# Nanobody substitutions against an antitoxin Xre/MbcA/ParS toxin-binding domain-containing protein

The target, from Castellaniella: MNEYMALESVDIIDVVRMGVPALAIDDLARGMGVPSARLITWMGWPVAAIERKIRARSALSKAAGGQVFLLIQLISQIQQMVNESGNPDGFDAAAWLGNWLTELNPALGCVSPGEYMDTAAGFSLLSDTLARMQSGAYV

The starting nanobody, numbered sequentially along its chain: EVQLVESGGGLVQTGGSLRLSCTASGSMSIFPKMGWYRQVPGTQYELVAGIRFSGSSKYEDSVKGRFTISRDNAKNTLYLQMNSLKPEDTGMYYCAGRSLLNKRSSWGQGTQVTVSS

Co-folded model of the target and the binder:
Amino acid sequence: MNEYMALESVDIIDVVRMGVPALAIDDLARGMGVPSARLITWMGWPVAAIERKIRARSALSKAAGGQVFLLIQLISQIQQMVNESGNPDGFDAAAWLGNWLTELNPALGCVSPGEYMDTAAGFSLLSDTLARMQSGAYV
Amino acid sequence: EVQLVESGGGLVQTGGSLRLSCTASGSMSIFPKMGWYRQVPGTQYELVAGIRFSGSSKYEDSVKGRFTISRDNAKNTLYLQMNSLKPEDTGMYYCAGRSLLNKRSSWGQGTQVTVSS
């Protein structure tokens, strides 16, 4: 695969500006190994409204599309951490994140990290938490 | 996992036309970029045409003005209209896309295009 297929931030921004298809939620949830309804709830969106957009093949709002972008950035961050620290063979960053978001996390006061995905500040907290895990002992 | 399947290849005379189709098994919404690649036996894969989710397209110099790439996101189908075909266009043509979810690439199995002189 040549350089054309490499995704840059501008490629993702183009999708957000044109309207992220609501169907992307189903695809993300599947890759993360979580129910779509749970992902929608974590993002702070009304489940029925998003499911209706999925069936209608319509786009998310720009704000909701921006949250999808933040989620993709978290997945990319995790993949980068594994690439830098060891053997990435067979590692699935989306699936790893789905599990991590579900389990209670002592570094977050023993709440599920998924509870923080409803705001940009929450995504920043999750990103910082992941970064601290890399700088500390992990394995 | 979204799978890609090409169709529309075949044998055609110089100056002829073919329309290639690539059907996705799921939503193409996860592919911000898609493209058609070709391989002539004994060579490396080369990008023939690429298209962004927005519809913005890019073409290899040798096919500009003759080939048109398009995508129908609602039908999960990517197209390549090939006009004014030349023998040097002969090769195996592949549909490809890279997932925004995990940076993994999906490729079809290819469809043969043969242009006789």

All structures and binding effects described here come from prediction, not experiment.

## R52W+L100W

The binder's R52 in CDR2 forms salt bridges with the target's D11 and D14, and L100 in CDR3 rests against the target's I72. What happens when both become tryptophan?

Predicted binding is weaker than for the starting design, which stays the current lead. The mutant cannot be placed reliably on the target. Lost charge pairing or excess bulk could be responsible.

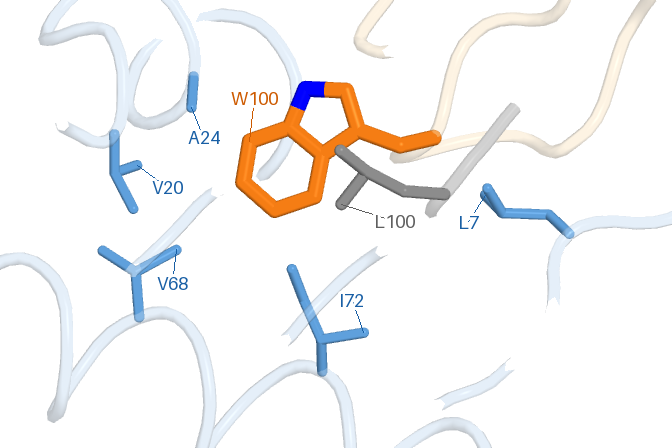
L100W near target L7, V20, A24, V68 and I72, with the old side chain gray, the new one orange and target residues blue. Here and below, any dashes link polar atoms that lie close in one sampled model; some don't hold up in repeat predictions, and the text doesn't count them.

## I30K+K33M+A96Y

In CDR1, K33 pairs with the target's D11, hydrogen-bonds to its Y4 and A6 backbone, and lies against Y4 and M5. The binder's I30 grazes target D27, and its A96 in CDR3 grazes target M1 and M5. How does replacing all three turn out?

The mutant underperforms in silico, and its position is uncertain. Methionine cannot make lysine's salt bridge or side-chain hydrogen bonds, a plausible cost, though the other substitutions may contribute.

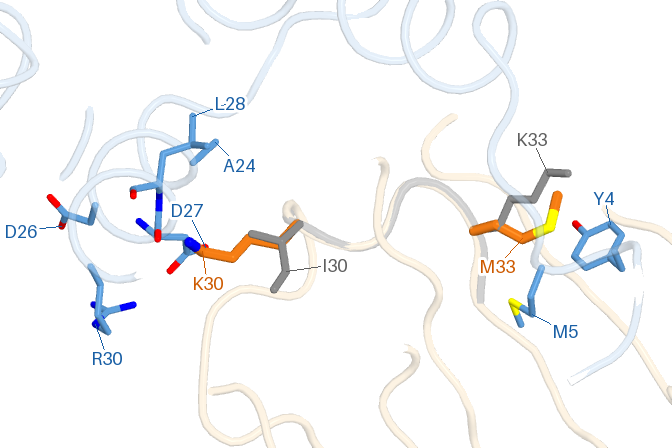
K33M and I30K overlaid on the earlier pose, near target Y4, M5, A24 and D27.

## K33Y+S54V+K58I

Here K33 gives up its charge beside the target's D11. In CDR2, S54 brushes target M18 and K58 leans on target Y4. What do three more hydrophobic side chains do?

They weaken predicted binding and leave no dependable model of the complex. Losing K33 is again a possible cause, but it is not tested alone.

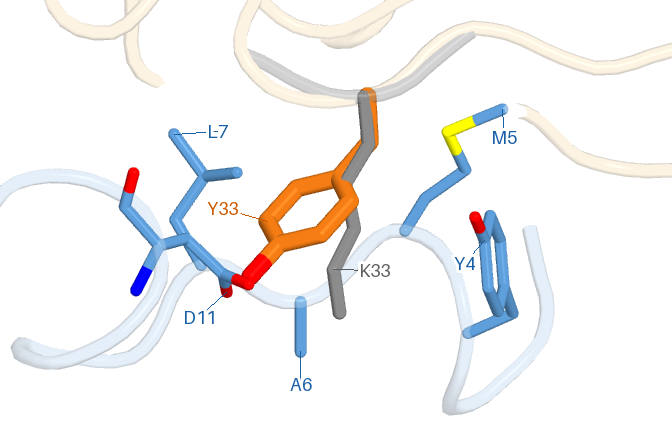
K33Y overlaid on the earlier pose, among target Y4, M5, A6, L7 and D11.

## S54T+R98Y

The binder's S54 sits at the edge of target M18, while R98 in CDR3 lies along target M5 and L7. How do threonine and tyrosine compare?

This pair underperforms the current lead in silico. With no trustworthy placement, contacts cannot show which substitution is responsible.

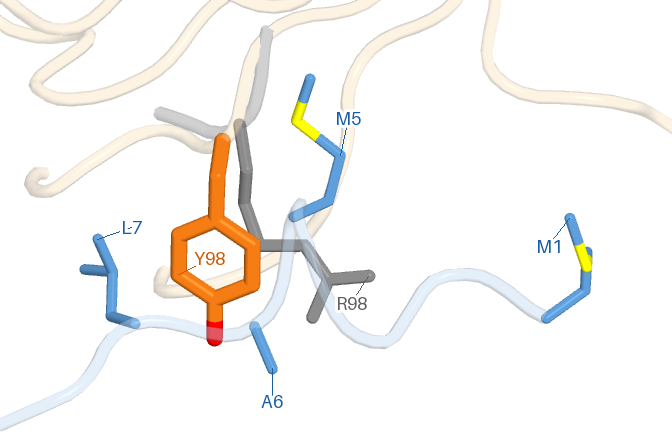
R98Y beside target M1, M5, A6 and L7.

## P32R+F53R

P32 in CDR1 touches the target's L7, D11 and V15, and F53 in CDR2 also meets V15. What is the effect of arginine at both positions?

Predicted binding weakens, and the binding arrangement is unresolved. Although target acids are nearby, long charged side chains probably suit the surface around L7 and V15 less well than nonpolar rings.

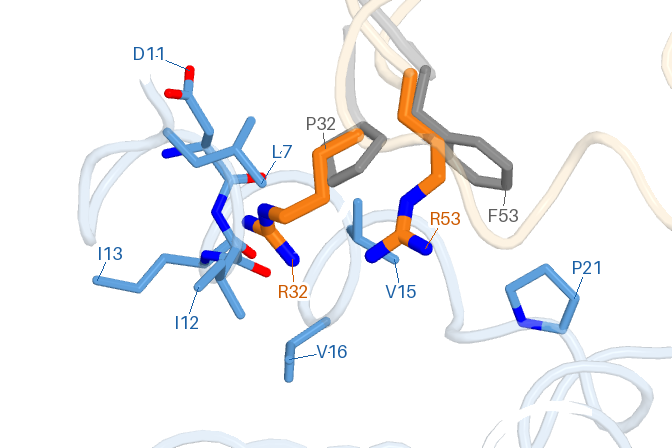
P32R and F53R overlaid on the earlier pose, near target L7, D11, I12, V15 and P21.

## A96I

The binder's A96 only just reaches the target's M1 and M5. Does a larger hydrophobic residue change anything?

Predicted binding is essentially unchanged, so the current lead keeps alanine. Isoleucine merely skims target M5, suggesting that its extra carbons find little to cover.

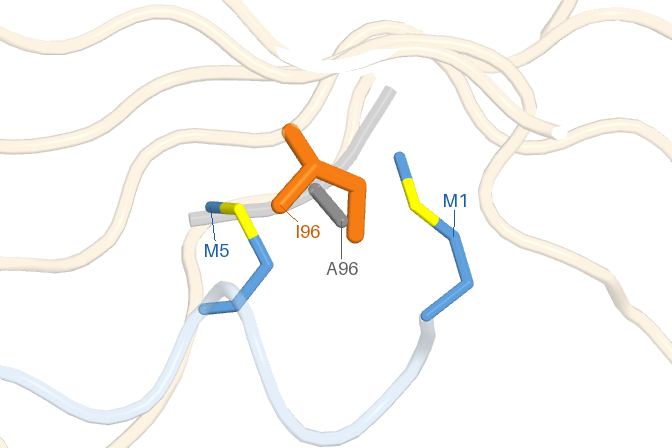
A96I beside target M1 and M5.

## R52S+L100K+S105R

The binder's R52 pairs with target D11 and D14, L100 contacts target I72, and S105 in CDR3 brushes target M1. What follows from removing one positive charge and adding two elsewhere?

The mutant underperforms in silico and cannot be positioned with confidence. Serine cannot form salt bridges, and lysine puts a charge by a hydrophobic residue, so either may hurt.

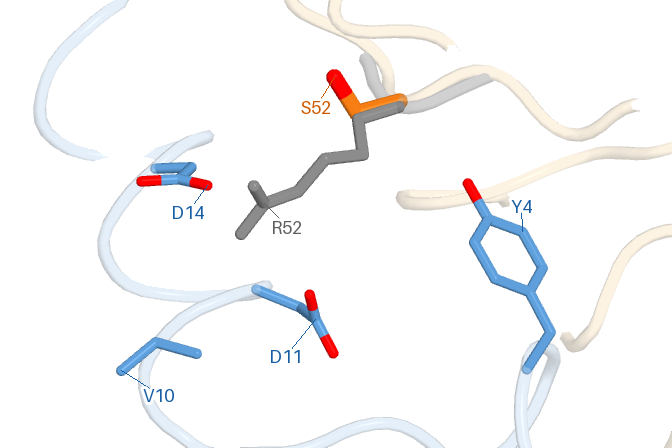
R52S overlaid on the earlier pose, near target Y4, V10, D11 and D14.

## A96P+R98F

In CDR3, A96 lightly touches target M1 and M5, and R98 rests on target M5 and L7. How do proline and phenylalanine fare together?

Predicted binding is stronger, and this mutant becomes the current lead. The nanobody settles differently: F98 meets target M5, while P96 makes no consistent contact. The binder's N102 now lies against target L7 and hydrogen-bonds to its backbone. Binder I51 loses its backbone hydrogen bond to target Y4, and binder L101 leaves target D27. Proline may reshape the base of the loop, but this pair does not separate the two effects.

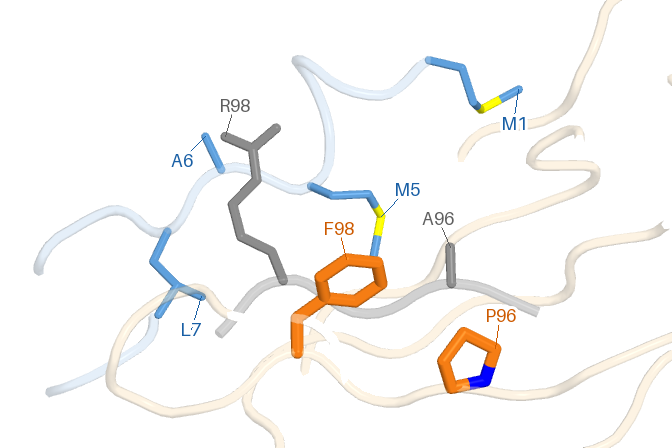
R98F and A96P near target M1, M5, A6 and L7.

## F98R

The binder's F98 contacts the target's M5. What happens when arginine returns, with P96 retained?

It outperforms phenylalanine in silico and is carried forward. R98 covers target M5 and L7 and hydrogen-bonds to the M5 backbone, which phenylalanine's ring cannot do. The current lead now differs from the start only by A96P, so proline accounts for the net gain, perhaps through loop shape.

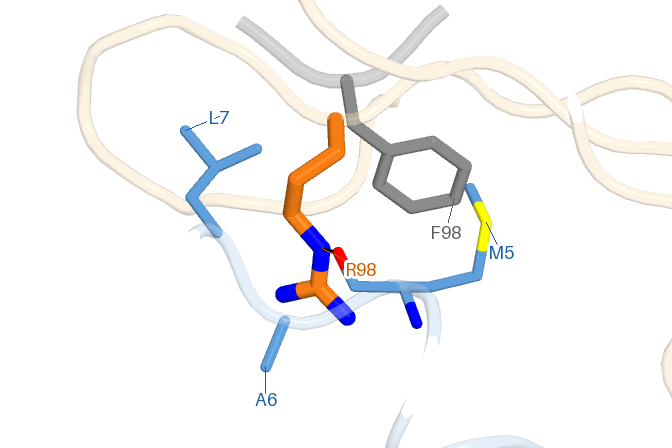
F98R alongside target M5, A6 and L7.

## R52K+S54W

In the current lead, R52 forms salt bridges with target D11 and D14 and hydrogen-bonds to the target's V10 backbone. The binder's S54 hydrogen-bonds to D14 too. What comes of lysine and tryptophan here?

Predicted binding is weaker, and neither is kept. K52 retains only the D11 salt bridge, while W54 lies on target V15 and M18. Binder Y37 gains target M5, but binder P32 and K33 fit less closely against D11, and binder L47 leaves target M1. The added hydrophobic contact apparently does not repay the lost polar bonds.

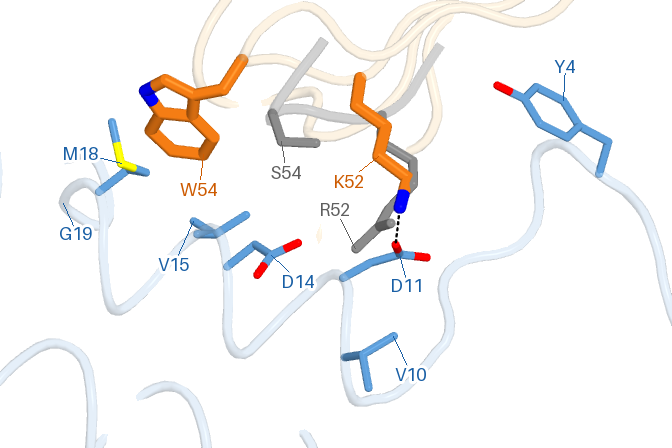
R52K and S54W near target V10, D11, D14, V15 and M18.

## Y59S

Y59 in CDR2 makes only glancing contact with the target's M1. What does shrinking it to serine do?

Predicted binding is much weaker, with no reliable placement. So slight a contact does not explain this; the ring may support the nanobody's own structure.

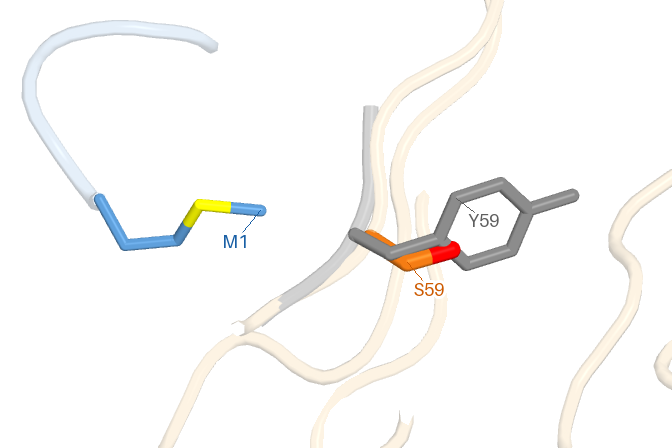
Y59S overlaid on the earlier pose, near target M1.

## I30Y

I30 in CDR1 now sits against the target's helical A24. How does an aromatic ring compare?

Tyrosine underperforms by a wide margin in silico, leaving the complex poorly defined. The ring may not fit the space that isoleucine occupies.

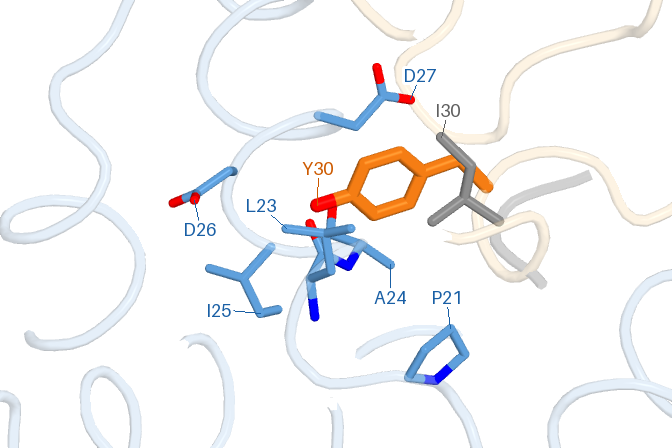
I30Y overlaid on the earlier pose, near target P21, L23, A24 and D27.

## L101I

L101 in CDR3 touches the target's L28 and A94. What if its side chain branches one carbon closer to the backbone?

Predicted binding is far weaker, and no convincing arrangement emerges. Both residues are equally large and similarly hydrophobic, so shape probably matters in this version of the binder.

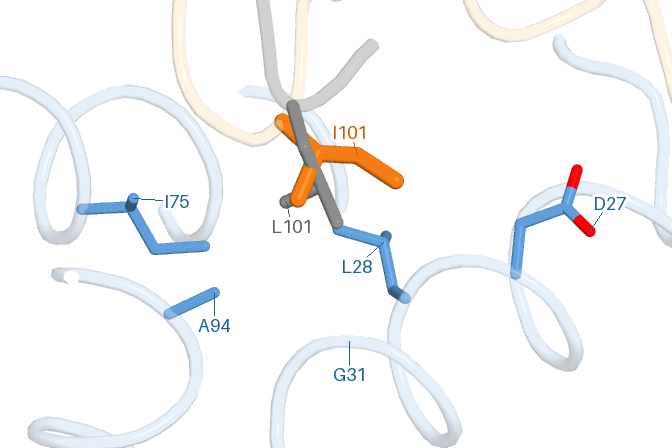
L101I near target D27, L28, G31, I75 and A94.

## I30V

The current lead still has I30 against the target's A24. How does valine, one carbon smaller, perform?

It also underperforms heavily in silico, with an uncertain position on the target. Since both larger and smaller residues lose, this site seems to need a close fit.

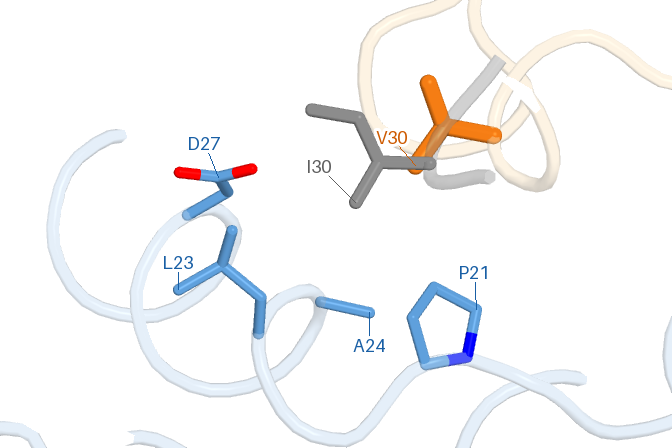
I30V near target P21, L23, A24 and D27.

## M28N+F53Y+L101I

M28 in CDR1 has no consistent contact with the target. The binder's F53 covers target D14, V15 and M18, and its L101 meets target L28 and A94. What do these substitutions do in combination?

Predicted binding is stronger, making this mutant the current lead. N28 reaches target L23, Y53 lies on target V15 and M18, and I101 keeps target L28. Binder S29 trades target P21 for a hydrogen bond to target D27. Binder P32 and Y37 gain target I12 and M5 respectively, while binder L47 leaves target M1 and M5. L101I does badly alone, so its effect evidently depends on the accompanying substitutions.

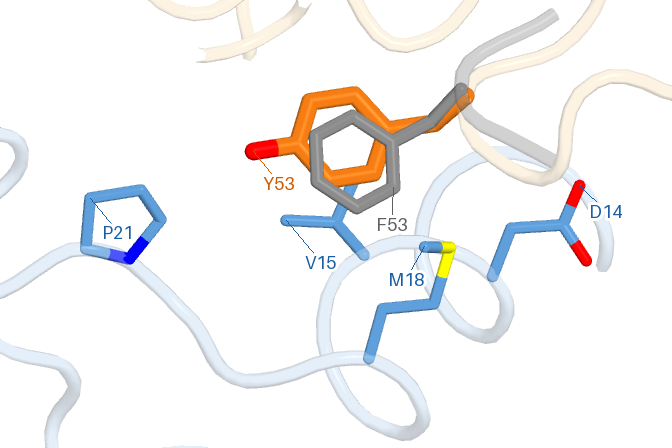
F53Y beside target D14, V15, M18 and P21.

## S105T

S105 in CDR3 no longer touches the target consistently. What difference does an added methyl group make?

The mutant outperforms the current lead in silico and replaces it. T105 only brushes target M5, so the benefit is probably indirect. Binder N28 and M34 gain backbone hydrogen bonds to target D27 and Y4 respectively. The binder meanwhile loses its S29 bond to target D27, its P32 contact with target I12 and its K103 salt bridge with target D92.

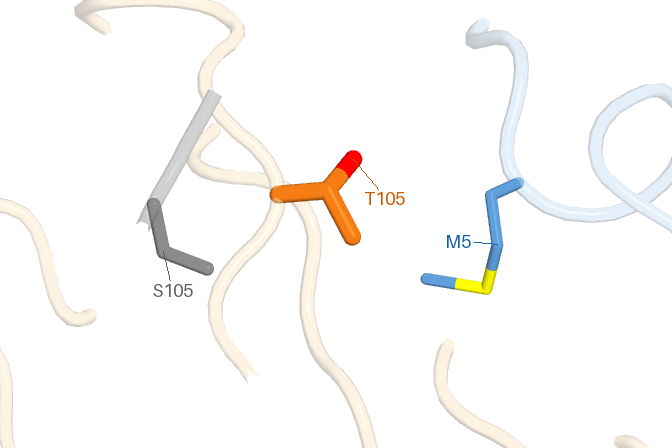
S105T next to target M5.

## Y53F

The binder's Y53 now spans the target's D14, V15 and M18. What happens without its hydroxyl?

Predicted binding becomes much weaker, so tyrosine stays. F53 keeps target V15 and M18 but exchanges D14 for P21. Binder N28 gains target L23, and binder K103 loses target L7. The hydroxyl may help orient the ring near D14, although no hydrogen bond from it is modelled.

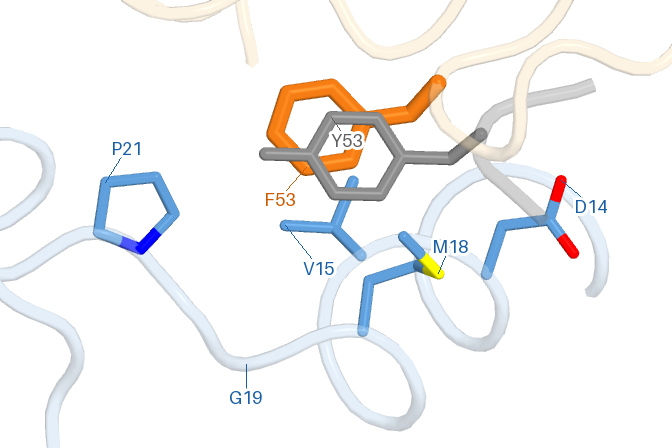
Y53F among target D14, V15, M18, G19 and P21.

## What the predictions favor

The best design carries M28N+F53Y+A96P+L101I+S105T. It far outperforms the start in silico, with a confidently modelled interface.

Its sequence: EVQLVESGGGLVQTGGSLRLSCTASGSNSIFPKMGWYRQVPGTQYELVAGIRYSGSSKYEDSVKGRFTISRDNAKNTLYLQMNSLKPEDTGMYYCPGRSLINKRTSWGQGTQVTVSS

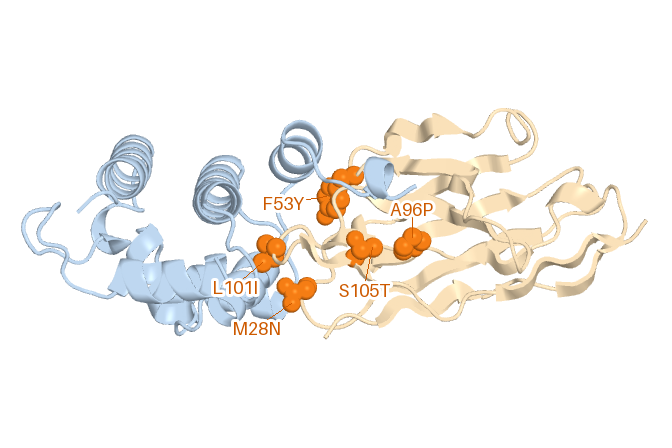
The final complex, with the target pale blue, the binder pale orange and side chains that differ from the start as orange spheres.

Near the target's N-terminus, the predictions favor positive side chains that also offer hydrogen bonds and a long nonpolar stem. Binder K33 pairs with target D11 and bonds to the Y4 and A6 backbone, binder R52 pairs with target D14, and binder R98 lies along target M5 and L7. The backbone of binder M34 and I51 also holds target Y4.

Across the target's helices, they favor closely fitted, uncharged residues. Binder I30 meets target P21 and A24, binder P32 and Y53 share target V15, binder L100 covers target I12 and I72, and binder I101 lies by target A24, D27 and L28. Binder P96 and T105 seem to help mainly indirectly.

The predictions argue against resizing binder I30, removing the Y53 hydroxyl, shrinking Y59 to serine, or introducing I101 without its accompanying substitutions. Replacing binder K33 or R52, or putting a charge at P32, F53 or L100, also looks unfavorable, though that evidence comes only from combined mutants.